Q: The target is a SPOR domain-containing protein from Bacteroidota, or possibly one domain of it.

Target sequence: MKTWTLFLLLLMSGGVAFPQLNITYDLEKGITELLDLNQAAWEKVKKVDGYRIQIVSLSGTNSKMMVEKMQTEFDQKFPKITSYVTYFEPNFRLRVGDFRTKLDAYRFYREINAAYPGAFIIRDKIEYLFR

Starting nanobody, numbered sequentially like the target: QVQLAETGGGLVQPGGARTLSCAASESISRFLPMGWYRQAPGKPRELVAEIFVLGSTNYGDSLKGRFTISRDNAANTVNLQMNNLAPEDTALYYCNAQGVWNAELLQYWGQGTQVTVSS

This is the structural model for those sequences.
């Protein structure tokens, strides 16, 4: 299951909160516990400059369905690599990975380039877990 | 221009088997999926099977595991093995390929090959 962290980063000194979905919530304890879990996850995951690999960018009839099918296939083959489907008019795009460096992106790119000859490394805001 | 040519159709007795083959005028590695569709008289065209870039497959709901799609890169073909054929499998079988031209997803169709299962 892909973890989609929807974060609204409020750059206020001291007070940042954002919602997110998790697999197991005790919703009967109320929203406070849900917010605490989301905030803890958010504070460890930040959007930073990095690199992704764009697998495909498609327009036209059924392009959304095709990109989603390709995402499903990719996720089955590479379950440890996060994939992203986004819309940037008129295209649906499949981008994969959250790489801090171009070298890390290139190592994975070499693994998949034969299957996806149109793929390329691109600069992007990535989701990175800080320790 | 992409051209798809189907072979392997014909008359088959019930319980029989057939392999359909689709040859492409371009390398099959250039398509996102390739697959087979069929159209029986009086019915809409339906998906039989498709195979994606990494080898994932998807089958139509009514086939009960009797059909297998495969890709042969050396022969540049996509093949449909059909087993335990029944009269309801009688249809015109079409090869389909989907590829990218200037970022646009395009479909290509063959002329079709008839499979007839005697009743």
């Amino acid at each position: 299951m892909k973890t989609w962290t929807l974060f609204l980063l409020l750059l206020m000194s001291g007070g940042v909160a954002f919602p997110q979905l998790n697999i197991t919530y005790d919703l009967e304890k109320g929203i406070t516990e849900l917010l605490d879990l989301n905030q803890a996850a958010w504070e460890k995951v930040k959007k930073v400059d990095g690199y992704r690999i764009q697998i495909v960018s498609l327009s036209g009839t059924n392009s959304k369905m095709m990109v989603e099918k390709m995402q499903t296939e990719f996720d089955q083959k590479f379950p440890k690599i996060t994939s992203y489907v986004t819309y940037f008019e008129p295209n649906f795009r499949l981008r994969v990975g959250d790489f801090r460096t171009k070298l890390d992106a290139y190592r994975f790119y070499r693994e998949i380039n034969a299957a996806y000859p149109g793929a390329f490394i691109i600069r992007d805001k990535i989701e990175y877990l800080f320790r | 221009q992409v051209q798809l040519a189907e072979t392997g159709g014909g008359l088959v007795q019930p319980g029989g088997a057939r392999t359909l083959s689709c040859a492409a005028s371009e390398s099959i590695s250039r398509f996102l999926p390739m697959g087979w569709y069929r159209q029986a008289p009086g019915k809409p065209r339906e998906l039989v099977a498709e195979i994606f870039v990494l080898g994932s497959t998807n089958y139509g709901d009514s086939l009960k595991g009797r059909f297998t799609i495969s890709r042969d890169n050396a022969a540049n073909t996509v093949n449909l093995q059909m087993n335990n054929l029944a009269p309801e499998d009688t249809a015109l079988y079409y090869c389909n390929a989907q590829g990218v031209w200037n970022a646009e997803l395009l479909q290509y169709w063959g002329q079709g090959t008839q499979v007839t299962v005697s009743s």

A: Every structure and binding outcome here is a computed prediction, with nothing measured.

Q: The binder's L105, in CDR3, rests against target M66 and makes a backbone hydrogen bond with target S59. Can I order L105→R without worrying about losing binding?

A: No, predicted binding drops sharply, and the variant has no reliable docked position. Arginine probably fits poorly because it brings a charge to a spot where leucine covers a nonpolar methionine.

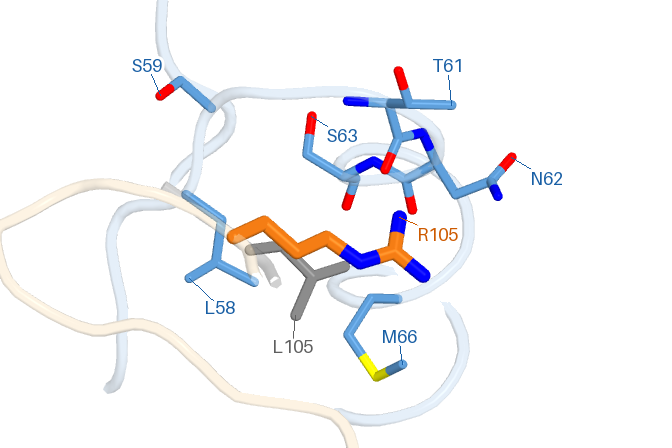
L105→R overlaid on the parent's pose near target S59, N62 and M66, with the old side chain gray, the new one orange and target residues blue. Each close-up shows one of several predicted models, with close polar atoms joined by dashes; the discussion ignores those that don't recur across predictions.

Q: In CDR2, S56 hydrogen-bonds to target E73 through both backbone and side chain. Would S56→T bind less well than the parent sequence?

A: No, it is predicted to bind about as well. Threonine keeps the hydroxyl and the same bonds. Binder L54 also reaches target F78, without evident benefit, and the parent stays.

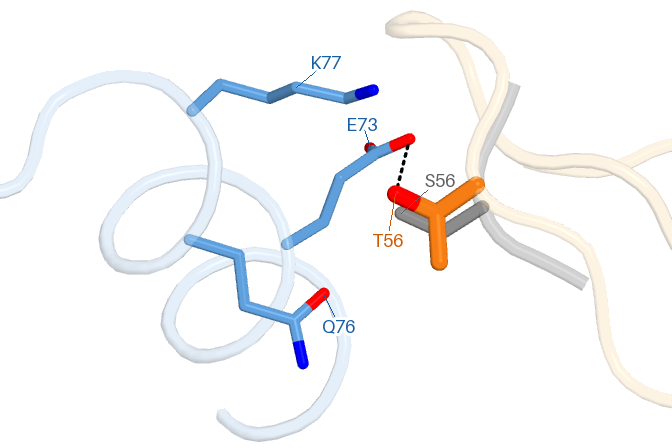
S56→T beside target E73, Q76 and K77.

Q: The binder's E50, also in CDR2, forms a salt bridge with target K69. Could E50→Q boost affinity?

A: No, it is expected to reduce binding greatly. Glutamine only grazes K69, and a new backbone hydrogen bond from binder V53 to target E73 does not compensate. Since glutamine is close to glutamate in size, the missing negative charge is the likely cause.

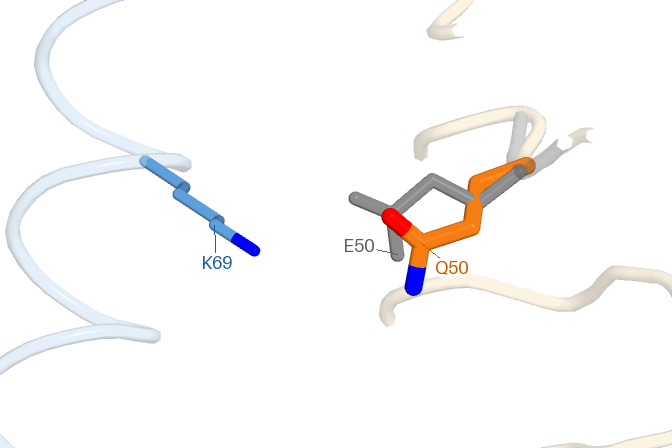
E50→Q beside target K69.

Q: F52 in CDR2 lies against the target's helical K69 and E73. Is F52→L enhancing, neutral or detrimental for affinity?

A: Enhancing, by prediction, so it joins the parent sequence. Leucine keeps the E73 contact but loses K69 in this model, while binder V53 gains a backbone hydrogen bond to E73. A smaller nonpolar side chain may let the loop settle more comfortably against the helix.

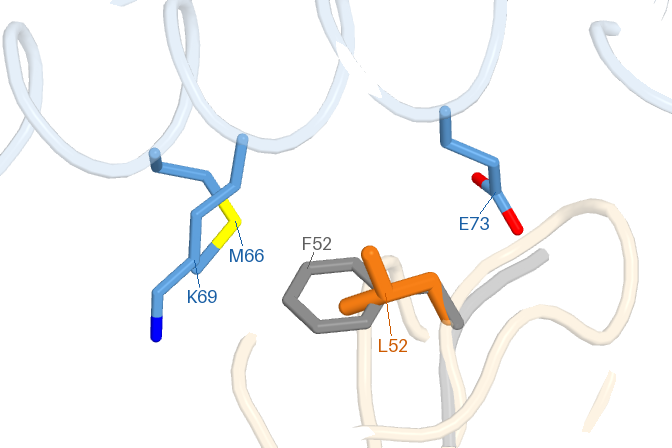
F52→L among target M66, K69 and E73.

Q: Besides that bond to E73, the binder's V53 now touches target A115 and Y116. Does V53→P enhance binding?

A: Yes, modelled binding improves, and the replacement is carried forward. Proline keeps Y116 but gives up A115 and the hydrogen bond, and binder Q98 leaves target M66. However, neighbouring L54 gains target F74 and F78. Proline restricts the backbone and may hold that leucine against the aromatic rings.

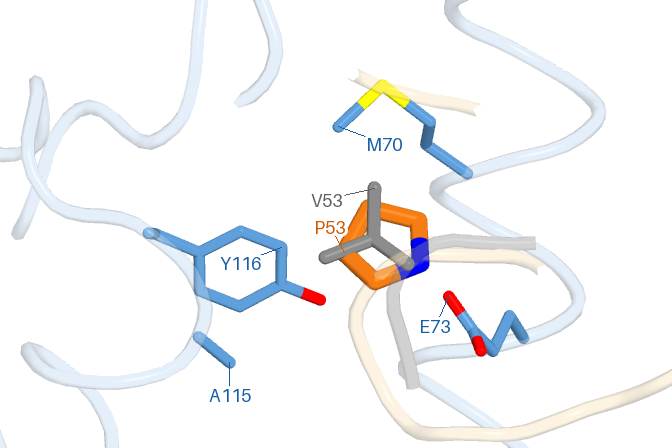
V53→P near target E73, A115 and Y116.

Q: P33 in CDR1 contacts target M66, while E104 in CDR3 only brushes target S59 and G60. Does P33→V + E104→P make the binder less effective?

A: No, it is predicted to be more effective, and both enter the parent sequence. V33 still meets M66, and P104 hardly touches S59. The larger changes lie elsewhere: binder W101 gains the target's strand residues I55 and V56, and Q98 returns to M66, while binder V100 loses target L58 and A103 loses its hydrogen bonds to S59. CDR3 seems to reseat with its tryptophan better buried, but neither replacement can be credited alone.

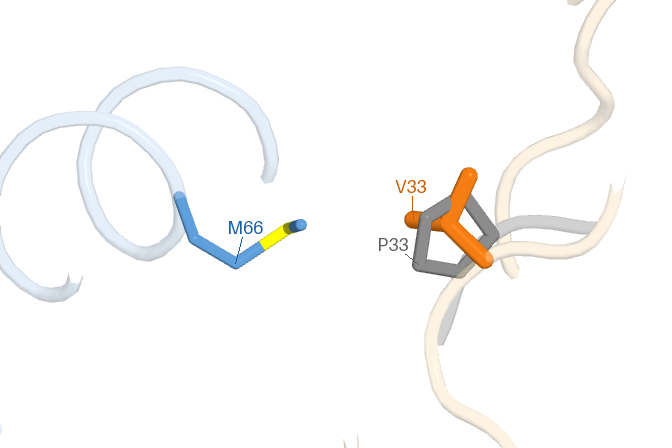
The P33→V replacement beside target M66.

Q: The parent's P53 sits on target Y116, and P104 is at the edge of target S59. Can I order P53→R + P104→S without risking binding?

A: No, binding likely falls a long way. R53 keeps Y116 and hydrogen-bonds to the backbone of target A115, while S104 and binder A103 bond to S59. Binder V100 regains L58 and L32 meets M66, but W101 loses target I55 and V56, and L32 also loses V56. Removing both prolines may loosen the loops, trading valuable nonpolar packing for polar contacts, though their separate effects are unknown.

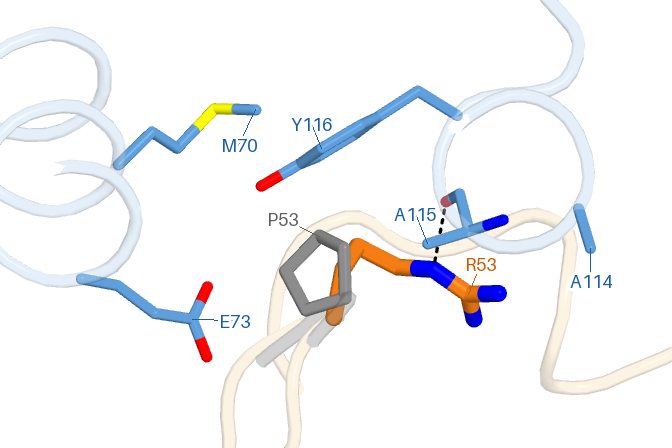
The P53→R replacement near target E73, A115 and Y116.

Q: In the parent, L52 touches target K69 and E73. L54 lies among target E73, F74, K77, F78 and Y116, with a backbone bond to E73. Would L52→Y + L54→S bind less well?

A: Yes, much less well by prediction, with no dependable pose. Tyrosine restores bulk at 52, and serine is too small and polar to fill the aromatic pocket at 54. Either or both could be responsible.

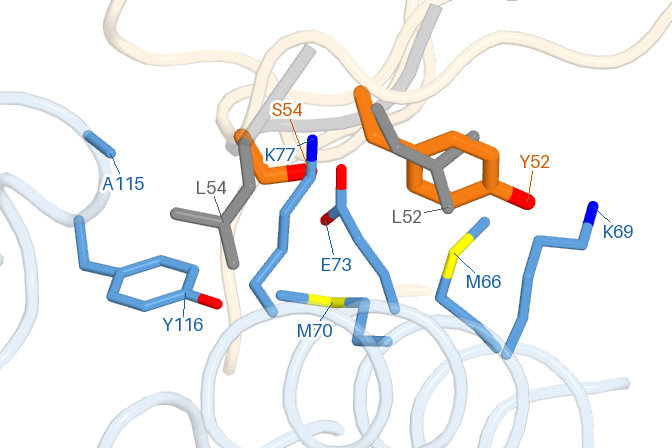
L52→Y + L54→S overlaid on the parent's pose near target K69, E73, K77 and Y116.

Q: L54 occupies that pocket, whereas Q107 in CDR3 has no lasting target contact. Could L54→G + Q107→A boost affinity?

A: No, computed binding is far weaker. G54 makes backbone hydrogen bonds to target E73 and K77, but the leucine's packing is gone, and A107 still has no steady partner. The emptied pocket is the likelier cause, although the pair does not prove it.

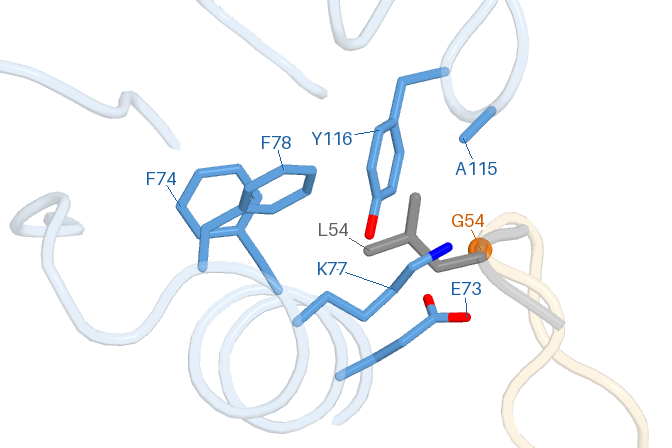
The L54→G replacement near target E73, F74, K77, F78 and Y116.

Q: How would you classify L54→N alone, which changes the side chain lying against target F74, F78 and Y116: enhancing, neutral or detrimental?

A: Strongly detrimental in the prediction, which finds no trustworthy binding arrangement. This isolates position 54. Asparagine is roughly leucine's size but polar, suggesting that the pocket needs hydrophobic character, in keeping with the serine and glycine variants.

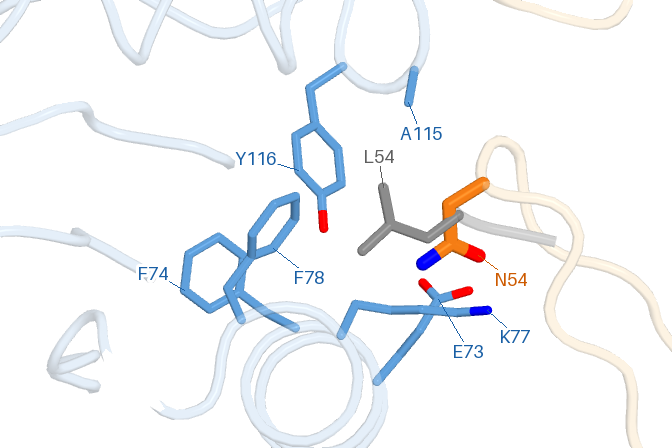
L54→N overlaid on the parent's pose near target F74, F78 and Y116.

Q: S29 in CDR1 skims target P117, and S56 still hydrogen-bonds to target E73. Does S29→T + S56→T enhance binding?

A: No, predicted binding is essentially unaltered. T29 remains marginal and T56 preserves the bonds to E73. The added methyl groups seem to find nothing useful to cover, so the parent is retained.

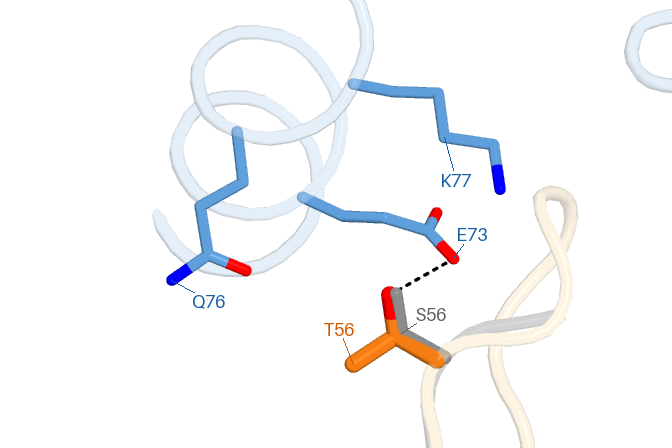
The S56→T replacement beside target E73, Q76 and K77.

Q: The binder's S56 offers target E73 both its hydroxyl and its backbone. Does S56→V render the binder less effective?

A: No, it is expected to be equally effective, and the parent stays. Valine loses the side-chain hydrogen bond but keeps the backbone bond and still leans on E73. The hydroxyl therefore appears dispensable, perhaps because water competes for it.

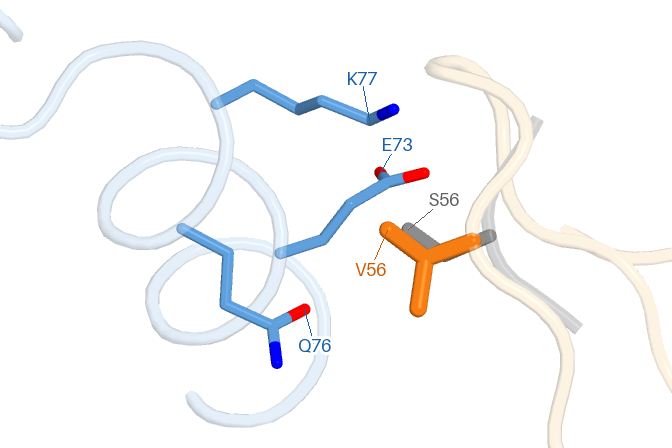
S56→V near target E73, Q76 and K77.

Q: G55 in CDR2 also bonds to target E73 through its backbone. Can I order G55→Y without fear of losing binding?

A: Yes, predicted binding holds steady, though that does not displace the parent. The backbone bond survives and the ring adds no contact, so it probably points away from the target.

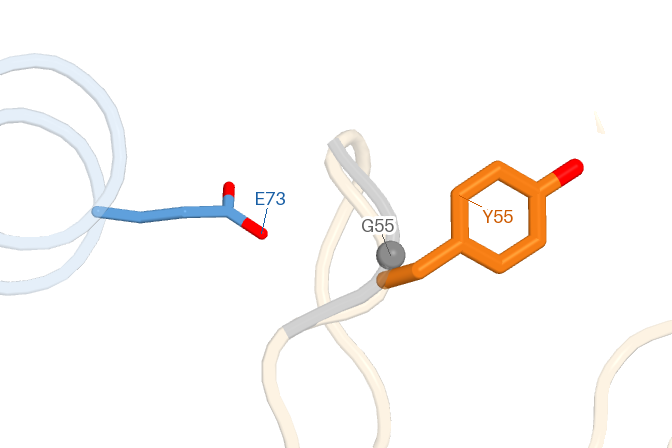
G55→Y beside target E73.

Q: L32 in CDR1 nestles against target V56, L58 and M70. N102 in CDR3 hydrogen-bonds to the backbone of target S57 and G118. Would L32→N + N102→D bind less well than the parent sequence?

A: Yes, modelled binding is much poorer. N32 scarcely reaches V56 and M70, D102 loses the hydrogen bonds and just grazes target F120, and binder W101 loses target I55. Asparagine is a poor match for a nonpolar patch, and aspartate lacks the amide that can donate to backbone carbonyls. Both are plausible causes, and this variant cannot separate them.

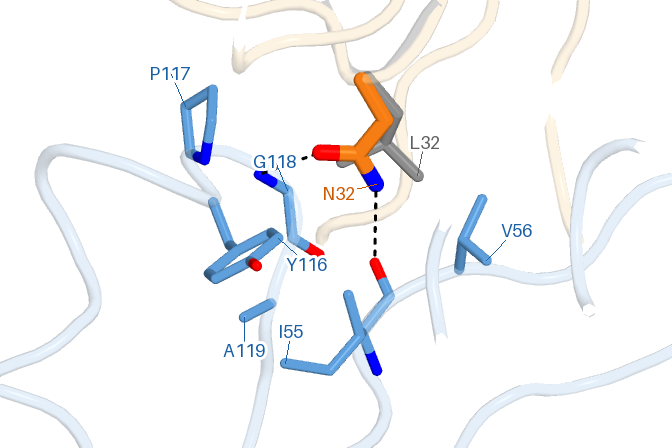
The L32→N replacement, with the old binder overlaid on the new pose, near target I55, V56 and Y116.

Q: Q98 in CDR3 rests on target M66. Could Q98→F strengthen binding?

A: No, binding is predicted to stay level, leaving the parent in place. Phenylalanine meets the same methionine and gains no other partner. Either a polar or an aromatic side chain seems able to supply this contact.

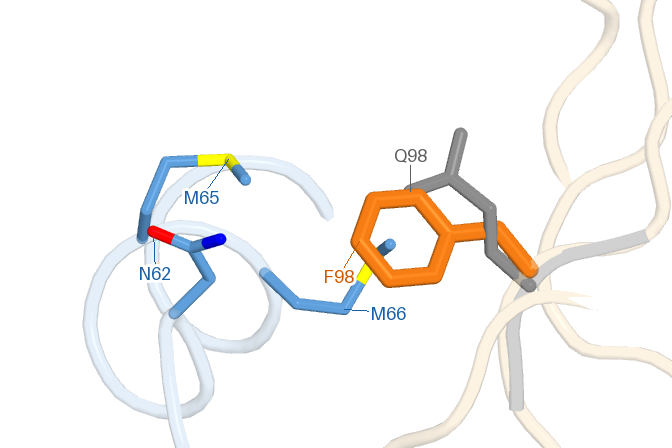
Q98→F near target N62, M65 and M66.

Q: The binder's L52 lies against target K69 and E73. Is L52→R enhancing, neutral or detrimental?

A: Heavily detrimental by prediction, with no convincing pose. Although arginine could in principle pair with E73, it would put a long, positive side chain beside K69 and might disturb that lysine's salt bridge with binder E50. Compact and nonpolar appears to suit this position best.

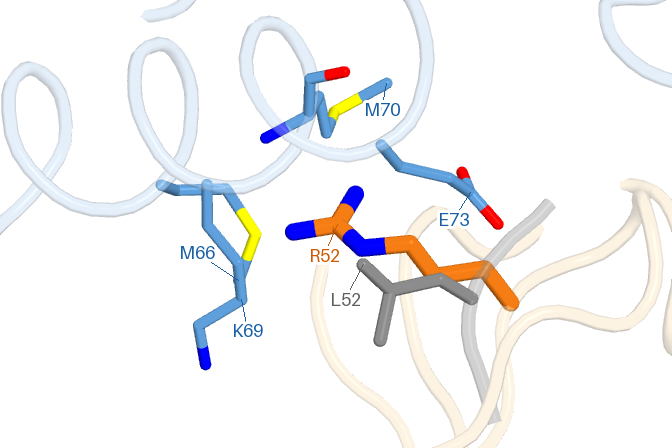
L52→R overlaid on the parent's pose near target M66, K69, M70 and E73.

Q: L105 now touches target N62 as well as M66, and keeps its backbone bond to S59. Does L105→F enhance binding?

A: No, computed binding is about the same, so leucine stays. Phenylalanine preserves those contacts and adds target S63. Set beside the arginine result, this suggests the site accepts more bulk provided it is nonpolar.

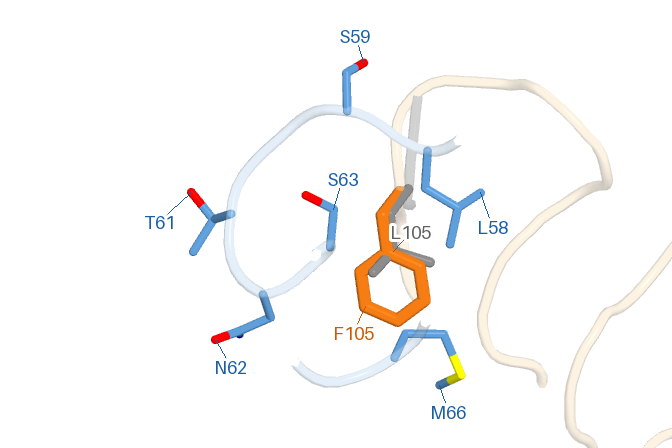
L105→F near target S59, N62, S63 and M66.

Q: The binder's S29 makes only glancing contact with target P117. Does S29→L render the binder less effective?

A: No, it is predicted to be just as effective, and the parent is unchanged. Leucine also only skims P117, so this position probably lies too far out to matter much.

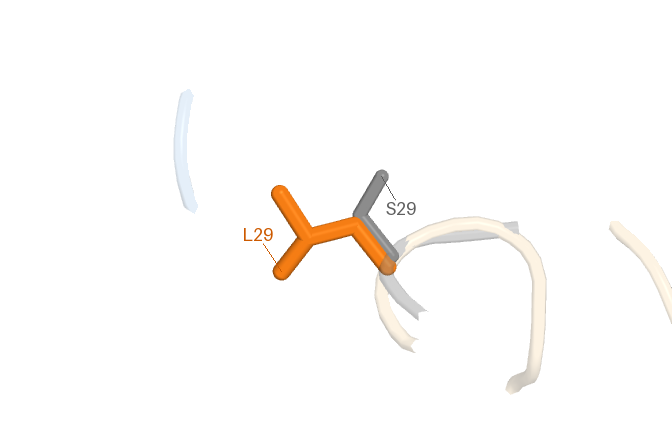
S29→L, with no target residue close enough to be drawn.

Q: Which design comes out best overall?

A: The one carrying P33→V + F52→L + V53→P + E104→P. Its predicted binding is far better than the starting nanobody's, and its interface is modelled with confidence.

Its sequence is: QVQLAETGGGLVQPGGARTLSCAASESISRFLVMGWYRQAPGKPRELVAEILPLGSTNYGDSLKGRFTISRDNAANTVNLQMNNLAPEDTALYYCNAQGVWNAPLLQYWGQGTQVTVSS

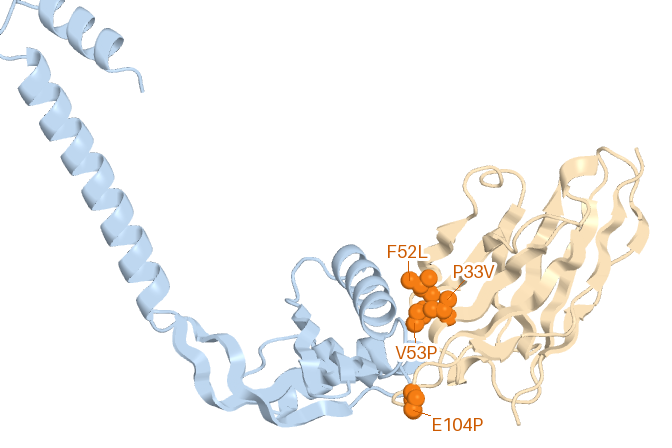
The final complex, with the target pale blue, the binder pale orange and the side chains that differ from the start as orange spheres.

Q: What does this target want from a binder?

A: The predictions favor hydrophobic anchors supported by a salt bridge. The clearest needs are leucine at binder 54 against target F74, F78 and Y116, a negative charge at 50 for target K69, and leucine or phenylalanine at 105 over target M66. At 52 they prefer compact, nonpolar leucine, and at 53 proline, which may shape CDR2 so that its backbone at 54 to 56 and the L54 anchor sit well on the helix.

They also favor keeping binder L32 and W101 on the nonpolar surface around target V56 and M70, N102 bonded to the target backbone, and V33 with P104, although that evidence comes from paired replacements and contacts. Binder positions 29, 55, 56 and 98 tolerate the changes tried without predicted gain. Avoid arginine at 52 or 105, a polar or missing side chain at 54, neutralizing E50, and giving up nonpolar packing for extra hydrogen bonds.